Designing a minibinder against GTP 3',8-cyclase

The target is a GTP 3',8-cyclase from Planctomycetota, or possibly one domain of it. The site is a mostly helical patch of exposed aromatic and aliphatic side chains, with several charged residues and a loop glycine around it.

Target sequence: MVELTPRAADAPRPSGPTGELIDGCGRRIDHLRLSVTSRCDLRCCYCLPRGGHTRPRDPLLTDRQRVEFVAFLHERYGLSKVRITGGEPLVYRNTVALVSALKRTVPKVELAMTTNARLLYHHGFDLLRAGLDRVNVSLDSLDPVRYRRLTGGVLEPVLEGIRSALFLGFPPPRINTVVLRDLNDKEIVSLAEWALEQGLEIRFLEVMPIGPAAEHNRRHFVPAADIRSRLEERFDLTPLPREHGETASRFRARSRRTGRSGVVGVIAPVTEPFCGQCRRIRLTAEGRLYPCLLDSRFADMRDAWKGGRFDPAVAADLLERAVAGKAPQGGRQFVTMSTLGG

Starting binder: DDDDDDDRREIERLIDELESAFFRHYGRNPGRRGKSEEELERQFRELKSLLDDDKYQEFFRHAFLMMDEYVDPEDQDEIERILRKIFKLLMRRR

Backbone model:
Amino acid sequence: MVELTPRAADAPRPSGPTGELIDGCGRRIDHLRLSVTSRCDLRCCYCLPRGGHTRPRDPLLTDRQRVEFVAFLHERYGLSKVRITGGEPLVYRNTVALVSALKRTVPKVELAMTTNARLLYHHGFDLLRAGLDRVNVSLDSLDPVRYRRLTGGVLEPVLEGIRSALFLGFPPPRINTVVLRDLNDKEIVSLAEWALEQGLEIRFLEVMPIGPAAEHNRRHFVPAADIRSRLEERFDLTPLPREHGETASRFRARSRRTGRSGVVGVIAPVTEPFCGQCRRIRLTAEGRLYPCLLDSRFADMRDAWKGGRFDPAVAADLLERAVAGKAPQGGRQFVTMSTLGG
Amino acid sequence: DDDDDDDRREIERLIDELESAFFRHYGRNPGRRGKSEEELERQFRELKSLLDDDKYQEFFRHAFLMMDEYVDPEDQDEIERILRKIFKLLMRRR
Repeated sequence: MVELTPRAADAPRPSGPTGELIDGCGRRIDHLRLSVTSRCDLRCCYCLPRGGHTRPRDPLLTDRQRVEFVAFLHERYGLSKVRITGGEPLVYRNTVALVSALKRTVPKVELAMTTNARLLYHHGFDLLRAGLDRVNVSLDSLDPVRYRRLTGGVLEPVLEGIRSALFLGFPPPRINTVVLRDLNDKEIVSLAEWALEQGLEIRFLEVMPIGPAAEHNRRHFVPAADIRSRLEERFDLTPLPREHGETASRFRARSRRTGRSGVVGVIAPVTEPFCGQCRRIRLTAEGRLYPCLLDSRFADMRDAWKGGRFDPAVAADLLERAVAGKAPQGGRQFVTMSTLGG
Repeated sequence: DDDDDDDRREIERLIDELESAFFRHYGRNPGRRGKSEEELERQFRELKSLLDDDKYQEFFRHAFLMMDEYVDPEDQDEIERILRKIFKLLMRRR
């Protein structure tokens, strides 16, 4: 846990003609992962160790501070997308109000959410009306027993949340599945078949060696090549063009069993890293800015508020120094996924 | 069964309430954005048809467009409450 305090001459300021935020490797940064809480209503084996969540030691940012920071990023650097995360963002009681405030303040910024969807039935209508643009849903198994074993939770509310999002007219949720050797890796094909039947894009992720679960995750690791091989057992896969900054390798998939077609993806941060094209920074619920998911270095953005008043010059200095030191690959020290947001 | 009939009657009541709310808000500023009462009537008939045909995604999409077009933002809470009740009842029947 190392706070970033670069020397004054170590990091050049952004020099783009539009005030773009450019890191030390020349990568443009215009996406934010915004964690609103470290709390989660699940205990996923790959995220938290047995025994519960860690308590944050620092005060949480207020929603006003979050809105001020996002507005600052948009006005100064052309921030184009915010992904609301957390542990689980829907356990944060003010999430709907925060989405509304963000959409009012920065209406041109795309607002997405990554959620386990267990509370999406209860909040989906209000999230849509508040201006949430898109939902990604974490779903690691369609077997109720395996789902409970992997997450500690109950599957049916997740499925209800997905159905309600479709019912209300959200763009079809994208499904994210973390693949774990000997736990759910035999389910890859059936999950993909289900997603095609439902008209949903599904993405399969390599589990990352981060946080307190790093040893567990190394033991249960399945490389992207093996994920693709499992998919090829059932599907004809045709590569799709990769959009700029996209983390997934996407394919048009046609099931040889059913004839159904759709999109599947593989996200391979371990075996096929994409940090060289990364457009993202992460802000924790406590105000720690991380330039990279796999890097323990951070800037404490709370220093940009003095007496409750936001200072954009201080924010710019902290932010630009933090991104100038962004590694092409991640570091070795990690925080939990509940802290960084998924 | 009796729960399905109760839900159906409640949805019908909420649709009537929704129609009344749309026309009340239209009546506070008639001709707003060049929209006529006849156009609102036609759009509401289409909205009801979507629901009768179980086209729920199109129903909510159409209702939200009508709300943004015919109802001032400060007055949308009433219509949103009615639509939320309809949504909850429709999801319960699934």

The structures and the effect of every sequence change are computed, not measured. The binder has 94 residues, so everything numbered above that here belongs to the target.

The binder meets the site with helices 3 and 4. From helix 3, Y56 and F60 rest on F167, Q57 on G169, and F64 on F125, L128 and R129. From helix 4, F87 covers Y121, F125, S164, F167 and L168, with M91 beside it. D68 and E80 form salt bridges with R129, and R84 forms one with D126. Each design is compared with the parent, the best design up to that point.

The first design combines Y56→Q, Q57→M and F64→Y, and predicted affinity falls sharply. The binder can no longer be placed reliably, so there are no new contacts to read. Losing the ring against F167 could be costly, as could adding a hydroxyl beside F125 and L128, but the effects can't be separated. The parent stays.

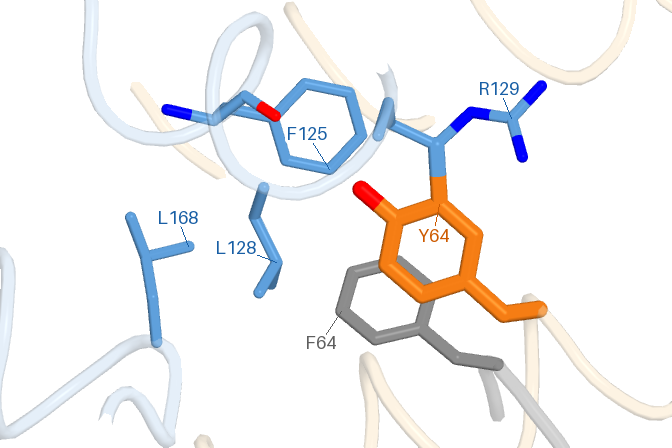
F64→Y near target F125, L128 and R129, with the old side chain in gray, the new one in orange and the target's residues in blue. Each close-up shows one of several predicted models, with close polar atoms joined by dashes; some don't hold up in repeat predictions, and the text doesn't count them.

With Q57→A alone, predicted affinity is much higher. Where glutamine lay against G169, alanine makes a backbone-to-backbone hydrogen bond with F167. F60 also gains L168, and R61 settles against G169 and hydrogen bonds to its backbone. The likely explanation is that a compact side chain lets helix 3 sit closer to the target's main chain. This becomes the parent.

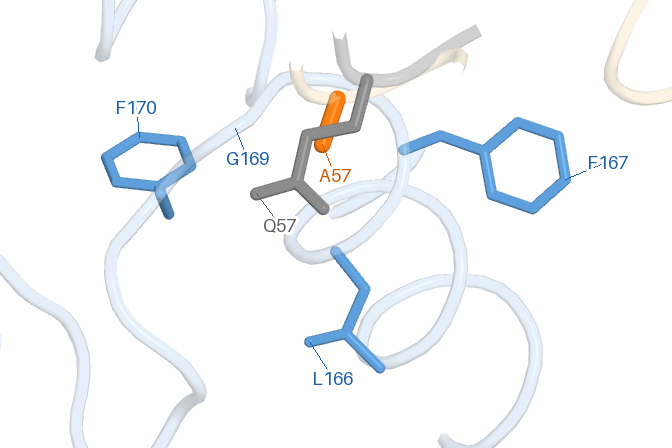
Q57→A beside target F167 and G169.

Next come F64→Q and K88→L, which lower predicted affinity a great deal. Q64 hydrogen bonds to R129 but gives up the ring's packing on F125, L128 and R129, while L88 leans on Y121, which lysine only grazed. The D68 salt bridge and R61's hold on G169 disappear. A polar contact is probably poor compensation for uncovering that hydrophobic surface, though L88 may contribute too. Neither is kept.

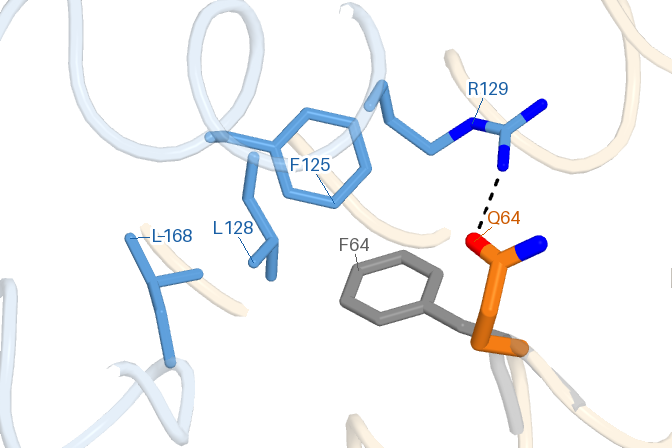
F64→Q with target F125, L128 and R129.

Combining A57→N, L83→M and F87→Y sends predicted affinity steeply down. N57 keeps the backbone bond to F167, M83 still touches F125, and Y87 adds hydrogen bonds to S164 and the Y121 backbone, so the contacts don't explain the drop. Burying a hydroxyl or enlarging residue 57 could each carry a cost. All three are discarded.

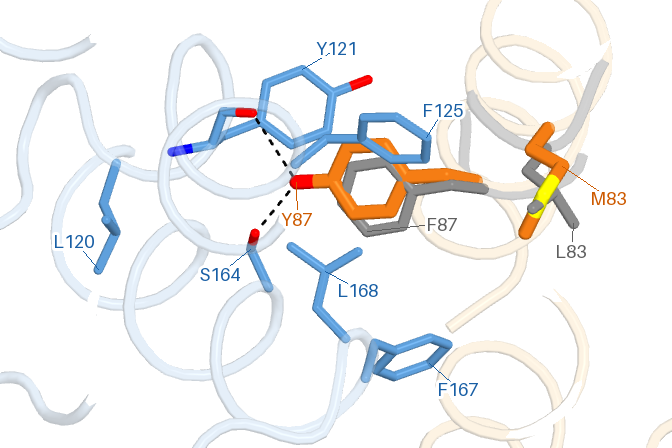
F87→Y and L83→M near target Y121, F125, S164 and L168.

For E39→D, R42→E and M67→I, predicted affinity rises. Positions 39 and 42, on helix 2, have no lasting contact with the target before or after, and I67 only brushes R129, where methionine packed against it. Nothing in those contacts accounts for the gain. All three carry forward into the new parent.

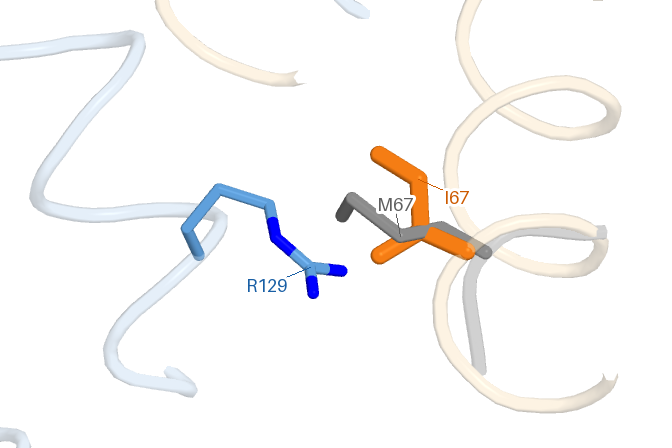
M67→I next to target R129.

D68→E with F87→W gives a far lower predicted affinity. E68 keeps the salt bridge to R129. W87 retains the contacts with Y121, S164 and L168 and adds F125, while E80 loses its own contact with F125. The larger ring may crowd the middle of the interface, although the longer acid can't be ruled out. The parent is retained.

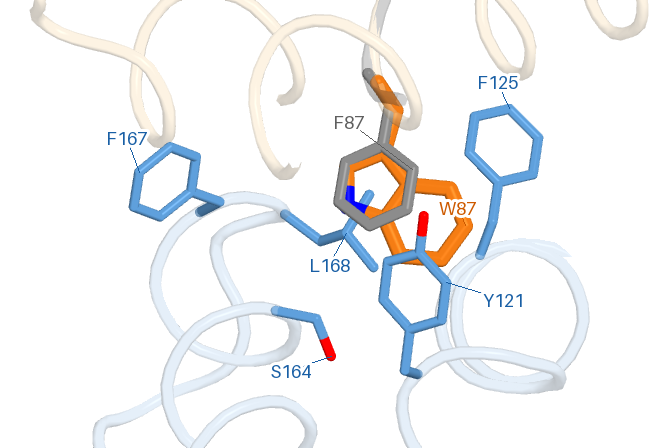
F87→W among target Y121, F125, S164, F167 and L168.

A57→L is tried by itself, and predicted affinity falls a long way. Leucine lies on G169 as the original glutamine did, and the backbone bond to F167 is gone. F87 picks up F167, but F60 loses L168 and R61 loses G169. This nearly reverses the effect of Q57→A, suggesting that bulk here holds the helix away even when it is hydrophobic. Alanine stays.

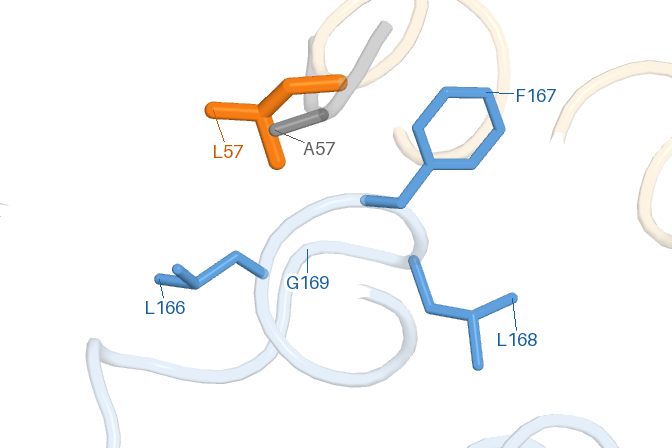
A57→L beside target F167, L168 and G169.

The design with F60→R, R61→S and E80→S has a much lower predicted affinity, and no dependable binding arrangement emerges. In the parent, F60 covers L168, R61 bonds to the G169 backbone, and E80 lies across F125 and pairs with R129. Putting a charge against L168 is a plausible problem, but both ends of the interface change at once. The design is dropped.

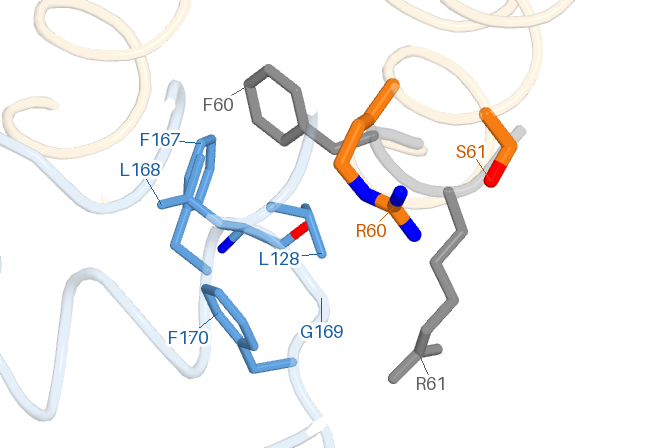
F60→R and R61→S near target F167, L168 and G169.

After A57→I, L90→Y and M91→E, predicted affinity is far below the parent's, and the binder's position is uncertain. All three original residues touch F167, and M91 also spans Y121, R163 and S164. A branched side chain at 57, a bigger one at 90 or a carboxylate between aromatic rings could each disturb the fit. None carries forward.

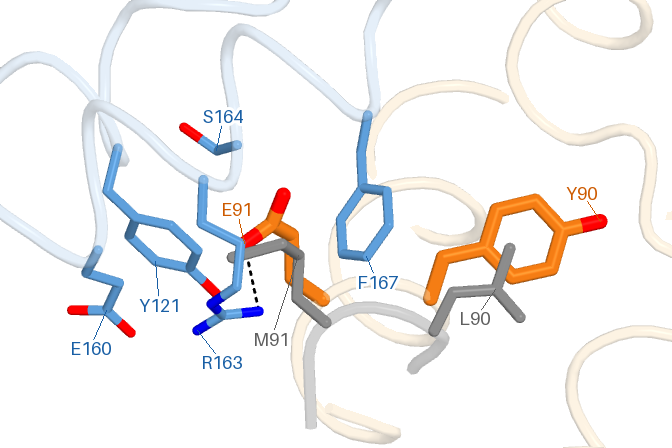
M91→E and L90→Y near target Y121, R163, S164 and F167.

R84→Q leaves predicted affinity about the same. Glutamine still rests on F125 but can't form the salt bridge with D126. That ion pair apparently adds little, as is common where charges are exposed to water. The parent keeps R84.

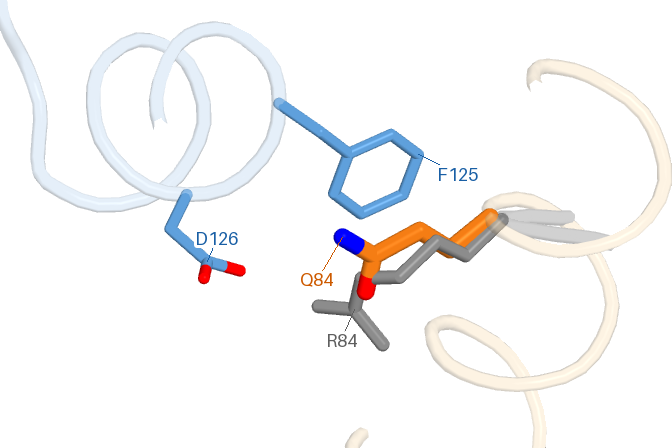
R84→Q with target F125 and D126.

With E80→Y, L83→M and M91→F, predicted affinity hardly moves. Y80 keeps the packing on F125 and R129, M83 stays on F125, and F91 adds E160 to methionine's contacts, while F87 gains F167. R129 loses its salt bridges to E80 and D68, pairs with D77, and ends up near the similarly charged R84. Gains and losses may be cancelling, and the parent is unchanged.

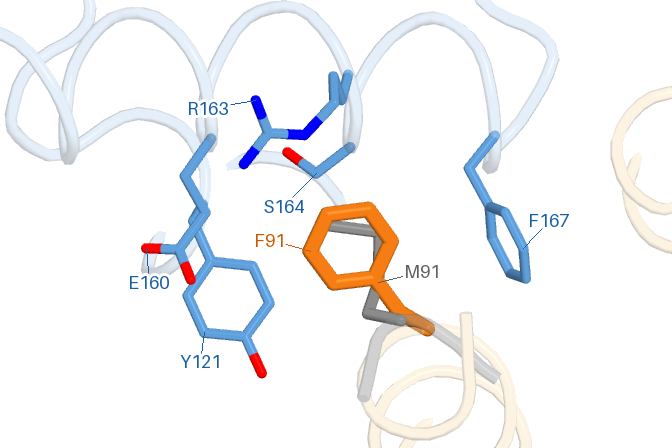
M91→F among target Y121, E160, R163, S164 and F167.

Y56→H together with A57→P makes no real difference to predicted affinity. Histidine still presents a ring to F167. Proline packs against F167 in place of alanine's backbone bond, and F87 reaches it too. That bond therefore seems dispensable, and compactness at 57 may be what matters. The parent stays.

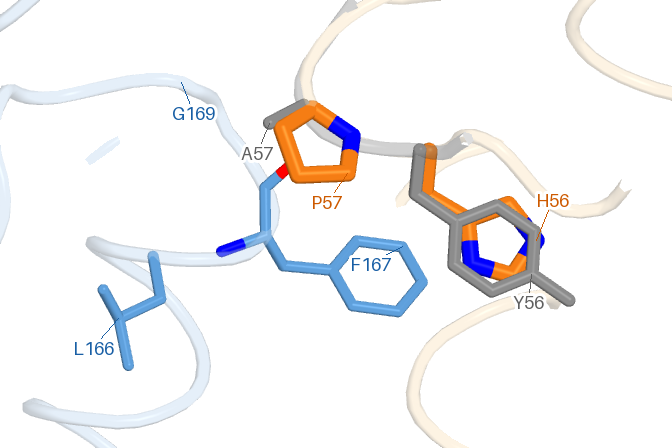
A57→P and Y56→H beside target F167 and G169.

E80→L is then paired with M91→F, and predicted affinity is higher. L80 gives up the salt bridge but still packs on F125 and R129, a sensible setting for leucine between a ring and arginine's aliphatic stem. F91 again extends to E160. F60 gains F125 and F87 gains F167, while R61 lets go of G169. Fuller hydrophobic coverage is a reasonable explanation, but neither substitution is tested alone, and F91 brought no net gain alongside Y80 and M83. This is the new parent.

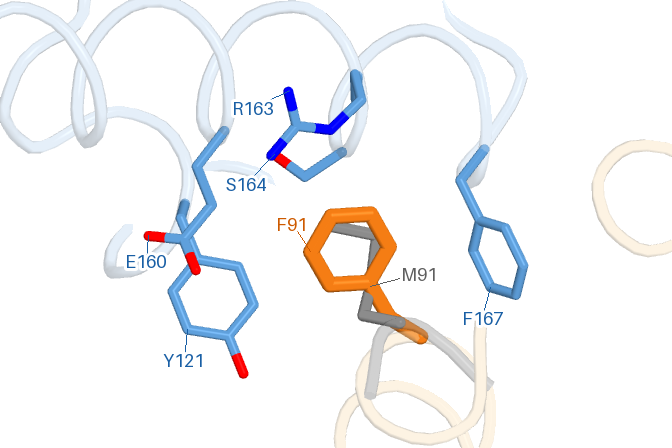
M91→F with target Y121, E160, R163, S164 and F167.

Under K88→R, predicted affinity is essentially unchanged. Lysine skims Y121, and arginine skims both Y121 and H122. Such glancing contact at the rim probably contributes little with either residue, and K88 remains.

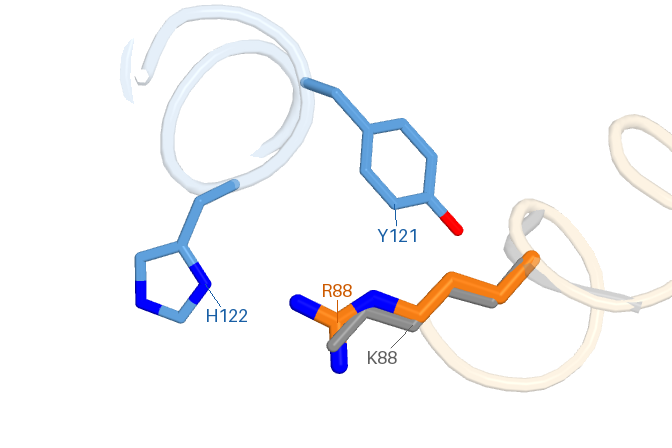
K88→R near target Y121 and H122.

P73→E and D75→N keep predicted affinity roughly level. Both sit early in helix 4, and neither engages the target consistently in its old or new form. They are not adopted.

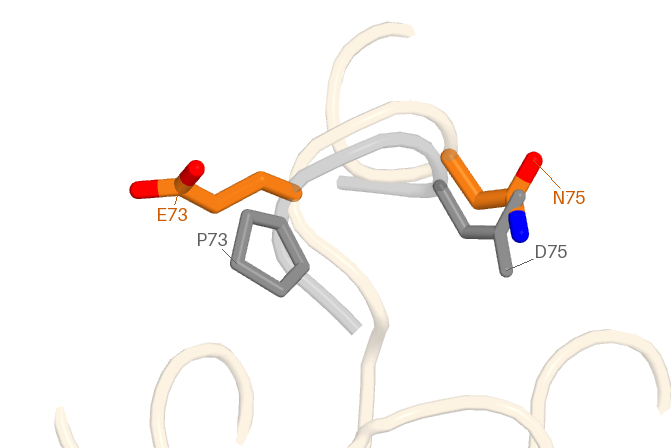
P73→E and D75→N, with no target residue near enough to show.

Predicted affinity with R33→F and E69→N is close to the parent's. Position 33 is in a loop and 69 is on helix 3, and both remain out of regular contact with the target, which fits the result. The parent stands.

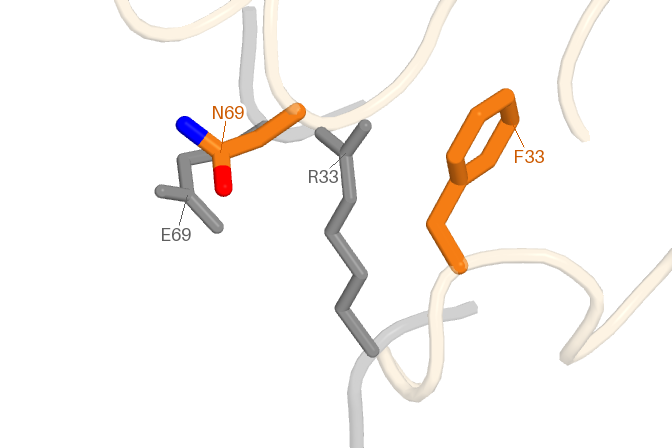
E69→N and R33→F, with no target residue within drawing range.

The best design overall carries E39→D, R42→E, Q57→A, M67→I, E80→L and M91→F. Its predicted affinity is much higher than the starting binder's, and its interface is modelled with confidence.

Final binder: DDDDDDDRREIERLIDELESAFFRHYGRNPGRRGKSEEDLEEQFRELKSLLDDDKYAEFFRHAFLMIDEYVDPEDQDEILRILRKIFKLLFRRR

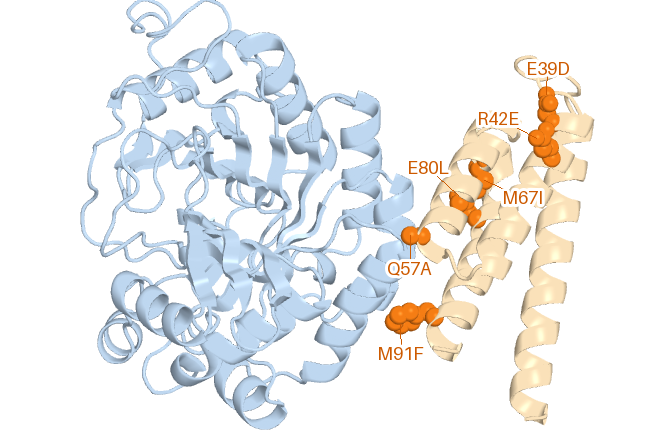
The whole final complex, with the target in pale blue, the binder in pale orange and the side chains that differ from the start as orange spheres.

The predictions favor a continuous hydrophobic face over the target's Y121, F125, L128, F167 and L168. Binder F60, F64 and F87 form its center, with L80 and L83 on F125, and Y56, L90 and F91 around F167. Position 57 does best with a compact side chain: alanine gives the clearest isolated gain, and proline appears tolerated. At the edge, D68 and Q76 meet R129 and R84 meets D126, though the salt bridges from positions 80 and 84 look expendable.

The predictions argue against long or branched side chains at 57. They also caution against making the central phenylalanines more polar or larger, and against an acid at 91, although those substitutions were only tried in combination. Extra hydrogen bonds did not rescue the designs that altered F64 or F87, so the models favor preserving the close nonpolar fit first.